# Designing a minibinder against a Butyrivibrio acetyltransferase

The target is a RimJ/RimL family protein N-acetyltransferase from Butyrivibrio.

Target sequence: MDIRLFDLDKDFAIIKNWITDERTNMLWCANRIQYPMSKTIFKDFLKEISDKYGDIPYVAVDDADKPAGFYAYSVNEATKEGMLKFVVVDPDKRGKGIAREMLGRVVATALADENVQAVQLNVFSVNEPARKCYQKIGFVEKNVTKEAVNFGDETWDRINMLIKC

Starting binder: MENLKEKIKGKTAFEAILFITGDEERARYYEEKFLEFIEENDLEENNESIFAFIDEMNLEQFFFIAYAE

The predicted pose of the binder on its target:
Amino acid sequence: MDIRLFDLDKDFAIIKNWITDERTNMLWCANRIQYPMSKTIFKDFLKEISDKYGDIPYVAVDDADKPAGFYAYSVNEATKEGMLKFVVVDPDKRGKGIAREMLGRVVATALADENVQAVQLNVFSVNEPARKCYQKIGFVEKNVTKEAVNFGDETWDRINMLIKC
Amino acid sequence: MENLKEKIKGKTAFEAILFITGDEERARYYEEKFLEFIEENDLEENNESIFAFIDEMNLEQFFFIAYAE
């Protein structure tokens, strides 16, 4: 597995297909990106989060340079916290440790960076597989925000998870 | 954004910041910054000034999700 910068022209058509329905879009980005997403919508969104928050999008690729995972990452200089955002893995490659290896490298880089004191992420309470994955990496569930979002008749809590450097 | 506005409507600044940041230590840090913000801009604490602060400090990023498998 190698990690490289996301390339819109090369990677979008593949990653678009990982977001299979509106519920998955909600779990992935809290509908901050329109479902279904177009190349233009995603390009504009990635530019916005880069300009506002310094977010950089990455892909984890196989030996054929085919994307298997995606994430965005930035460090908040005010809090000295790295934040993992928009993490998603190819649904056909579930259970192969892709997220664990991909995010394990982000954590390792953060542990080496003197300007980063912790890495955080958020996950919805209903996403039990993701919560377990992050715990195996070393993230600890620190706080629960009740009724963070609505999806149809469902109300989901948001869990903030942290790993300290 | 509009779902976020509904979820924090009627909350105090601390409650709204806690809702967004998901952590009491972060919420205390940003509440202190909010008090400075409204003083510097001659504002009162209300939903409008809370939203202006959220936007000014780019706090919406704390609502972003990691889905994974």

All structures and effects described here come from computational prediction, and real binding may differ.

## The C-terminal tail and its approach

We begin with glutamate in place of the binder's Asp55 and proline in place of Tyr67. Asp55 has no lasting contact, while Tyr67 lies against the target's Thr24, Leu27, Trp28, Val88 and Asn127, with backbone hydrogen bonds to Val87 and Asn127. The pair is predicted to be deleterious, and no reliable binding arrangement emerges. Proline lacks both the aromatic ring and a backbone NH, a plausible cause, though it is not tested alone.

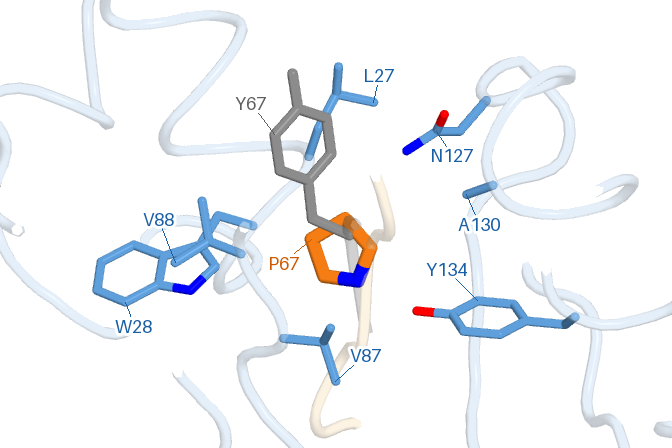
Proline in place of Tyr67 near the target's Leu27, Trp28 and Val87, with the old side chain gray, the new one orange and target residues blue. In every panel, a dashed line is a polar contact in that particular model; the text goes by what most predictions agree on, which may be fewer bonds.

The starting design remains the current lead, and we try tyrosine in place of its Asn58, which hydrogen bonds to the backbone of target Lys52 and touches Tyr53. The predicted effect is deleterious. The binder cannot be placed with confidence, perhaps because a bulky ring cannot reproduce the short polar link.

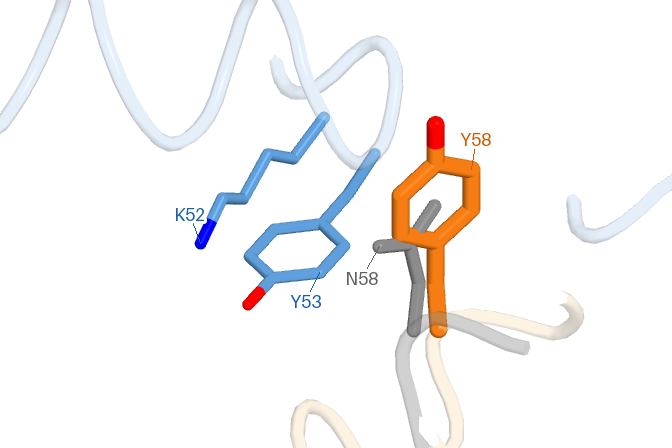
Tyrosine in place of Asn58, beside the target's Lys52 and Tyr53.

Next comes valine in place of Glu69, the binder's last residue, which forms a salt bridge with target Arg94. This is predicted to be neutral, so the lead stands. Valine holds Arg94 through its backbone and rests on Pro129 and Ala130, so nonpolar contact may offset the lost charge pair.

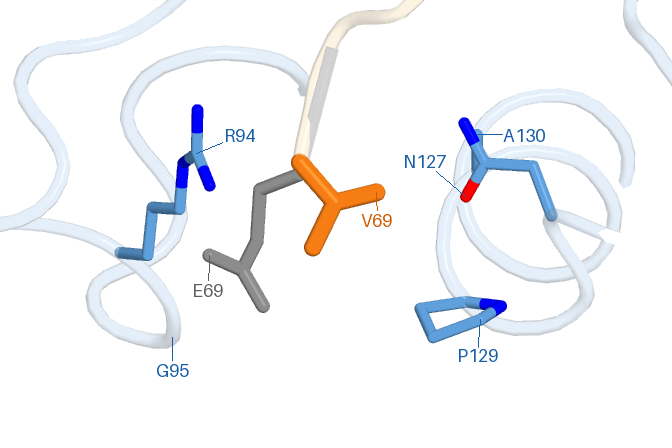
Valine in place of Glu69, near the target's Arg94, Pro129 and Ala130.

Now take glutamine in place of Glu60, which only grazes the target's Arg32 and Tyr53, with leucine in place of Tyr67, the ring beside target Leu27 and Trp28. Together they are predicted to be deleterious, leaving the binder's position uncertain. Leucine keeps the backbone NH, so the missing ring may matter in itself, although losing a negative charge near Arg32 could also contribute.

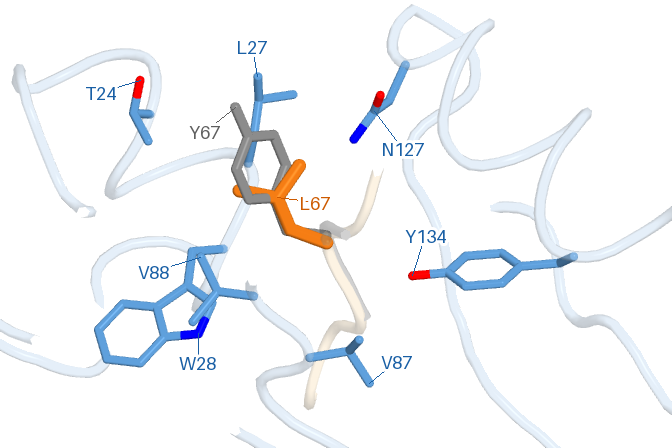
Leucine in place of Tyr67, near the target's Thr24, Leu27 and Trp28.

## The center of the interface and the helix 3 flank

This candidate puts methionine in place of both Tyr29 and Phe64. Tyr29 brushes target Ala78, while Phe64 sits among the target's Arg32, Ile49, Tyr53, Lys85 and Phe86 and bonds to Asn122 through its backbone. The prediction is deleterious, with no dependable model of the complex. Phe64 has more contacts to lose, but we cannot separate the two effects here.

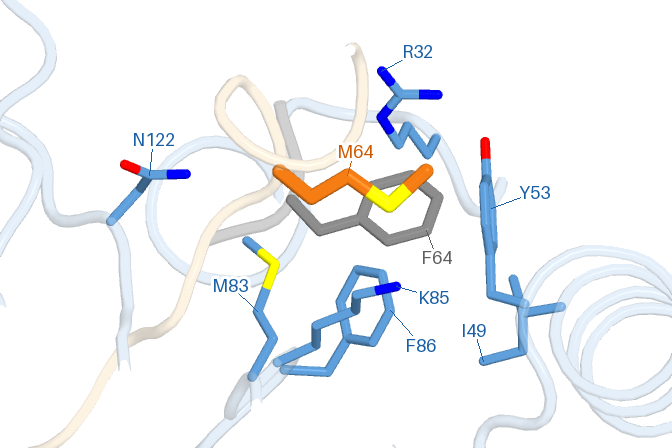
Methionine in place of Phe64, among the target's Ile49, Tyr53 and Phe86.

Consider aspartate in place of Glu60, at the fringe of the target's Arg32 and Tyr53, and tyrosine in place of Phe63, which leans on target Arg158. The combination is predicted to be neutral and is not kept. Asp60 gains a salt bridge to Arg32 and a hydrogen bond to Tyr53, while Tyr63 bonds to the Ala148 backbone and reaches Val149. The binder's tail loses some backbone hydrogen bonds, which may cancel these gains.

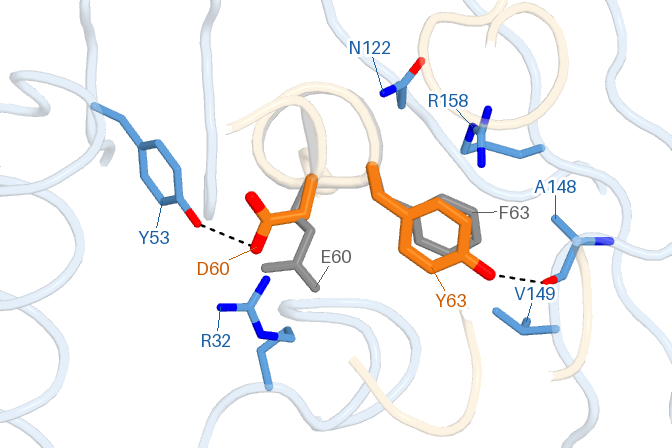
Tyrosine in place of Phe63 and aspartate in place of Glu60, with the target's Arg32, Tyr53, Ala148 and Arg158.

Next we have asparagine in place of Gly22, whose backbone bonds to target Asn143, and tyrosine in place of Phe64, in its pocket by target Ile49 and Phe86. These substitutions are predicted to be deleterious, and no trustworthy placement is found. The loop may have little room for a side chain, or the pocket may suit a hydroxyl poorly.

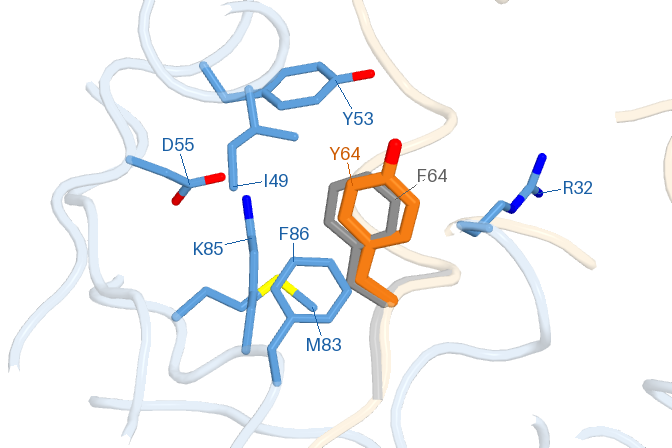
Tyrosine in place of Phe64, near the target's Arg32, Ile49 and Phe86.

What about aspartate in place of Glu24, a helix 3 residue with no persistent target contact? It is predicted to be neutral. Asp24 just skims target Asn143, and binder Arg26 picks up a hydrogen bond to Gln120. Keeping the charge at a peripheral position probably changes little.

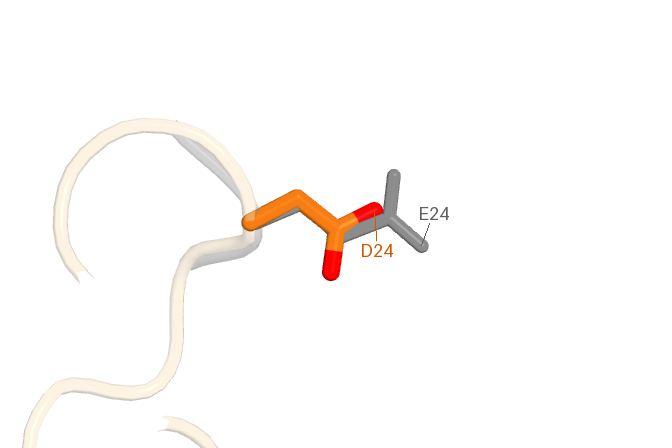
Aspartate in place of Glu24, with no target residue near enough to be drawn.

Further along that helix we try lysine in place of Tyr29, which scarcely meets target Ala78. Again the predicted effect is neutral, and the starting design is still the current lead. Lysine makes only glancing contact with the target's Thr79 and Gln117, suggesting that the ring contributes little here.

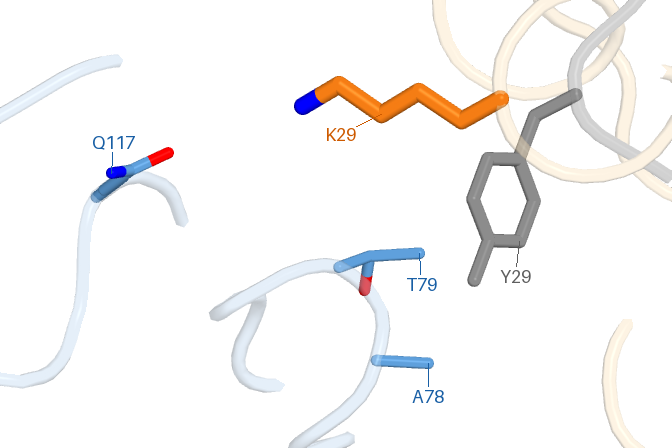
Lysine in place of Tyr29, near the target's Ala78, Thr79 and Gln117.

Back in helix 5, we place leucine instead of Phe63, the neighbor of target Arg158. This substitution is predicted to be strongly beneficial, and the candidate becomes the current lead. Leu63 rests against target Arg32, and binder Arg26 bonds to Gln120, while binder Ile20 and Tyr30 lose contacts. Both gains also appear in neutral candidates, so the contacts do not explain the size of the effect. With tyrosine offering no advantage in its pairing, a smaller aliphatic side chain may simply fit better.

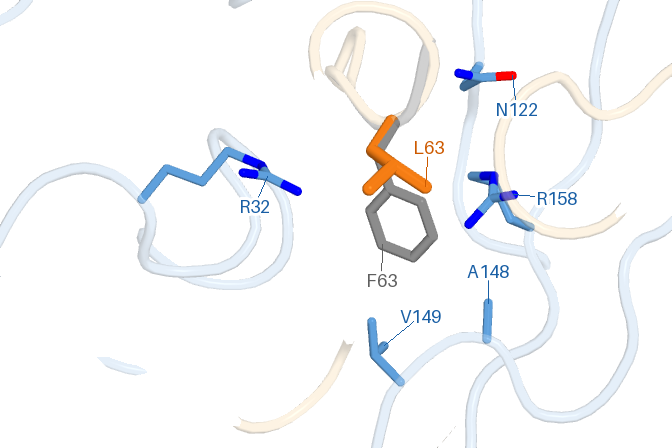
Leucine in place of Phe63, near the target's Arg32, Val149 and Arg158.

With Leu63 carried forward, we revisit methionine in place of Phe64, in the pocket lined by the target's Arg32, Ile49 and Tyr53. Alone, it is predicted to be neutral, and phenylalanine stays. Methionine keeps Tyr53, Lys85, Phe86 and the backbone bond to Asn122, but gives up Arg32 and Ile49. A ring therefore seems dispensable in this lead. The earlier methionine pair may have suffered from Met29 or from the different background.

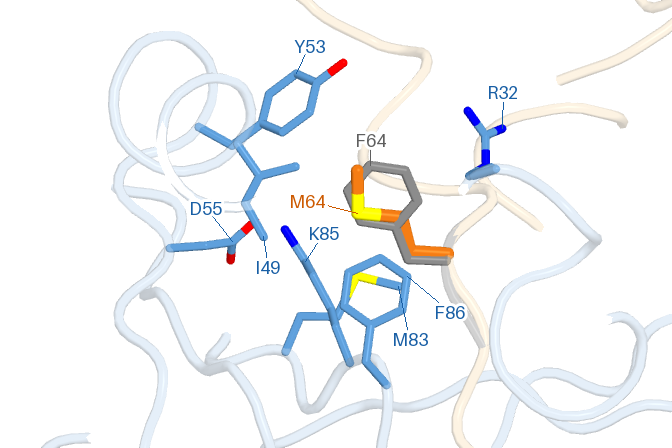
Methionine in place of Phe64, with the target's Tyr53, Lys85 and Phe86.

Now comes histidine in place of Gly22, the loop residue bonded to target Asn143. The predicted result is deleterious. Histidine preserves that bond and adds contact with Asn143 and Asn160, but binder Phe19 loses its hold on Ala148 and Arg158, and binder Lys7 loses a hydrogen bond to Asn150. Added bulk probably displaces the neighboring segment, which would also fit the asparagine candidate.

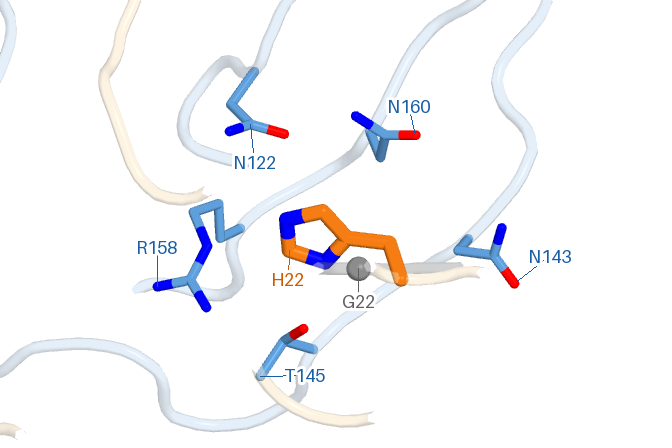
Histidine in place of Gly22, near the target's Asn143, Arg158 and Asn160.

We then combine serine in place of Asp23, which lightly touches the target's Lys142 and Asn143, with isoleucine in place of Phe64, in the pocket by Ile49 and Tyr53. This is predicted to be strongly deleterious. Ser23 still grazes Asn143, but Ile64 reaches neither Ile49 nor Tyr53, and binder Leu63 comes away from Arg32. Since methionine keeps Tyr53 and is tolerated, a short, branched side chain may be the problem, though serine could share responsibility.

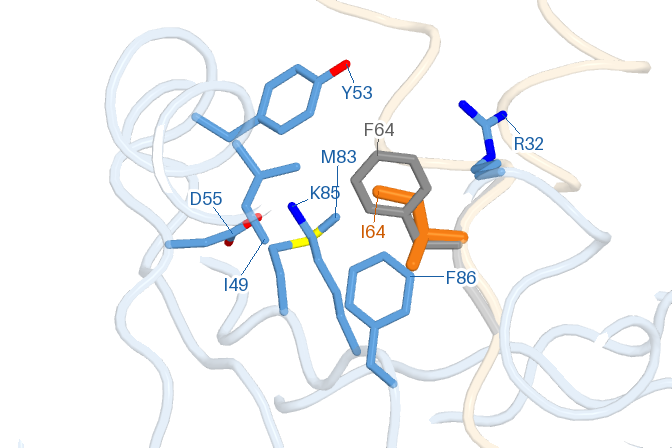
Isoleucine in place of Phe64, near the target's Arg32, Ile49 and Tyr53.

## The edges of the interface

Here we pair leucine in place of Tyr29, which in this lead rests on target Ala78, with valine in place of Glu69, which lies against target Arg94. The candidate is predicted to be beneficial and takes over as the current lead. Leu29 covers both Ala78 and Thr79, while Val69 again meets Pro129 and Ala130 and bonds to Arg94 through its backbone. Compact nonpolar side chains appear to suit these small surface residues. Valine alone was neutral in the starting design, but leucine is never tested alone, so the credit belongs to the pair.

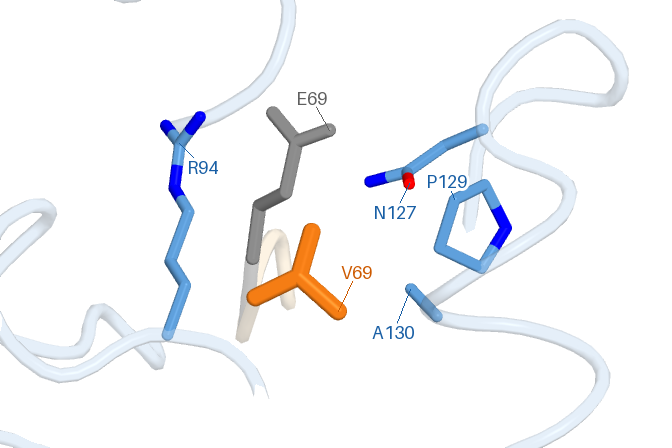
Valine in place of Glu69, beside the target's Arg94, Pro129 and Ala130.

## Helix 5 and the tail along the target's strands

Building on Leu29, Leu63 and Val69, we try histidine in place of Gln61 and alanine in place of Phe62. Gln61 touches target Tyr53 and hydrogen bonds to Lys85, and the Phe62 backbone bonds to Asn122. The predicted effect is strongly deleterious, and the binder has no well-defined position. Histidine may fail to reproduce the Lys85 bond, or alanine may leave the helix poorly supported.

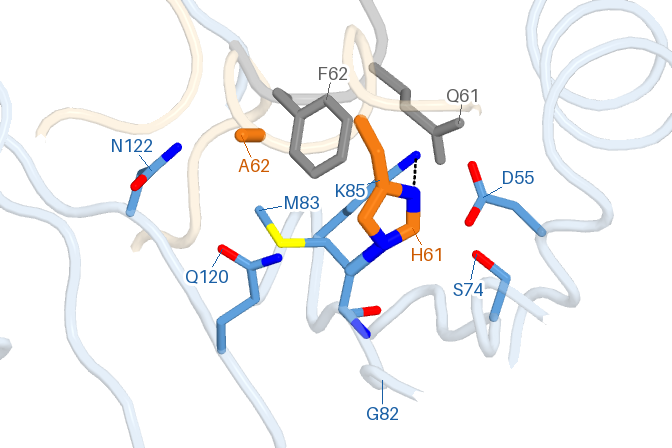
Histidine in place of Gln61 and alanine in place of Phe62, near the target's Lys85, Gln120 and Asn122.

Another candidate has leucine in place of Phe62, bonded through its backbone to target Asn122, and methionine in place of Tyr67, beside target Leu27 and Trp28. It is predicted to be strongly deleterious. The backbone bonds at both positions survive and Leu62 touches Met83, but Met67 no longer lies against Asn127, and binder Lys7, Phe19 and Leu29 lose contacts. The aromatic rings may help seat the whole binder, although we cannot tell which matters more.

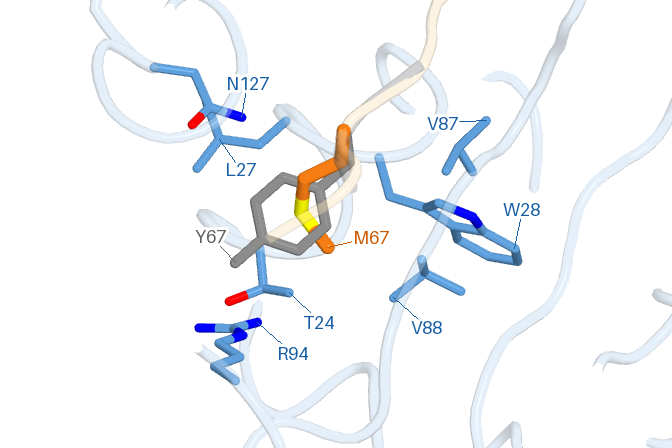
Methionine in place of Tyr67, near the target's Leu27, Trp28 and Asn127.

Now take tyrosine in place of Phe62, with its backbone link to target Asn122, and leucine in place of Ala66. Ala66 nestles against the target's Val87, Leu121 and Tyr134, with backbone bonds to Asn122 and Tyr134. A strongly deleterious effect is predicted. Tyr62 adds hydrogen bonds to Asn76 and Glu81, but Leu66 shifts toward Leu84 and Lys85 and loses Tyr134, while binder Leu63 leaves Arg32. Leucine is plausibly too large for the site, though tyrosine may contribute too.

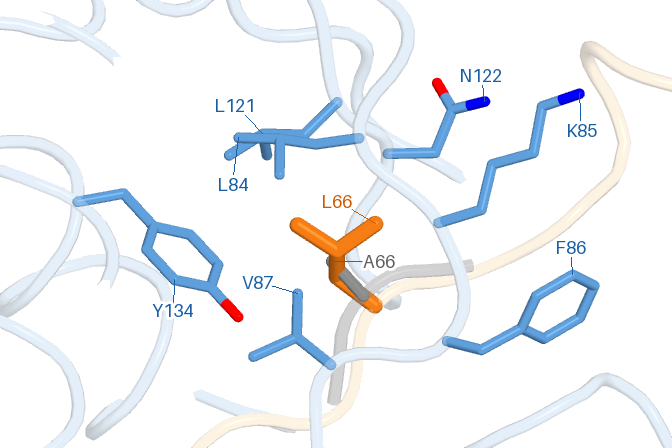
Leucine in place of Ala66, among the target's Leu84, Val87, Leu121 and Tyr134.

## What the target wants

The best design has leucine in place of Tyr29 and Phe63, and valine in place of Glu69. It is predicted to be far better than the start, with a confidently modeled interface.

Final binder: MENLKEKIKGKTAFEAILFITGDEERARLYEEKFLEFIEENDLEENNESIFAFIDEMNLEQFLFIAYAV

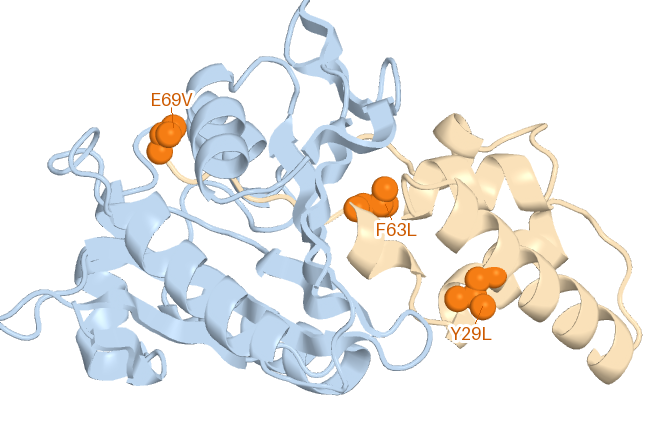
The final complex, with the target pale blue, the binder pale orange and the side chains that differ from the start as orange spheres.

The predictions favor a binder whose C-terminal segment lays its backbone along the target's Phe86, Val87, Val89 and Asn122. Leucine at binder position 63, against target Arg32, is the clearest single gain. Position 64 suits phenylalanine or methionine, nonpolar side chains long enough to reach target Tyr53. Small Ala66 and aromatic Tyr67 are best retained, as are Gln61 and Phe62, though the evidence for these comes only from paired substitutions.

Around this core, the predictions favor glycine at binder position 22, asparagine at 58 for its bond to the target's Lys52 backbone, and the compact nonpolar pair Leu29 and Val69 at the edges. They argue against bulk at 22 and 58 and, less firmly, against enlarging 66, putting isoleucine at 64 or removing the ring at 67. Extra hydrogen bonds alone are a poor guide, because several candidates gain them and are predicted to bind no better.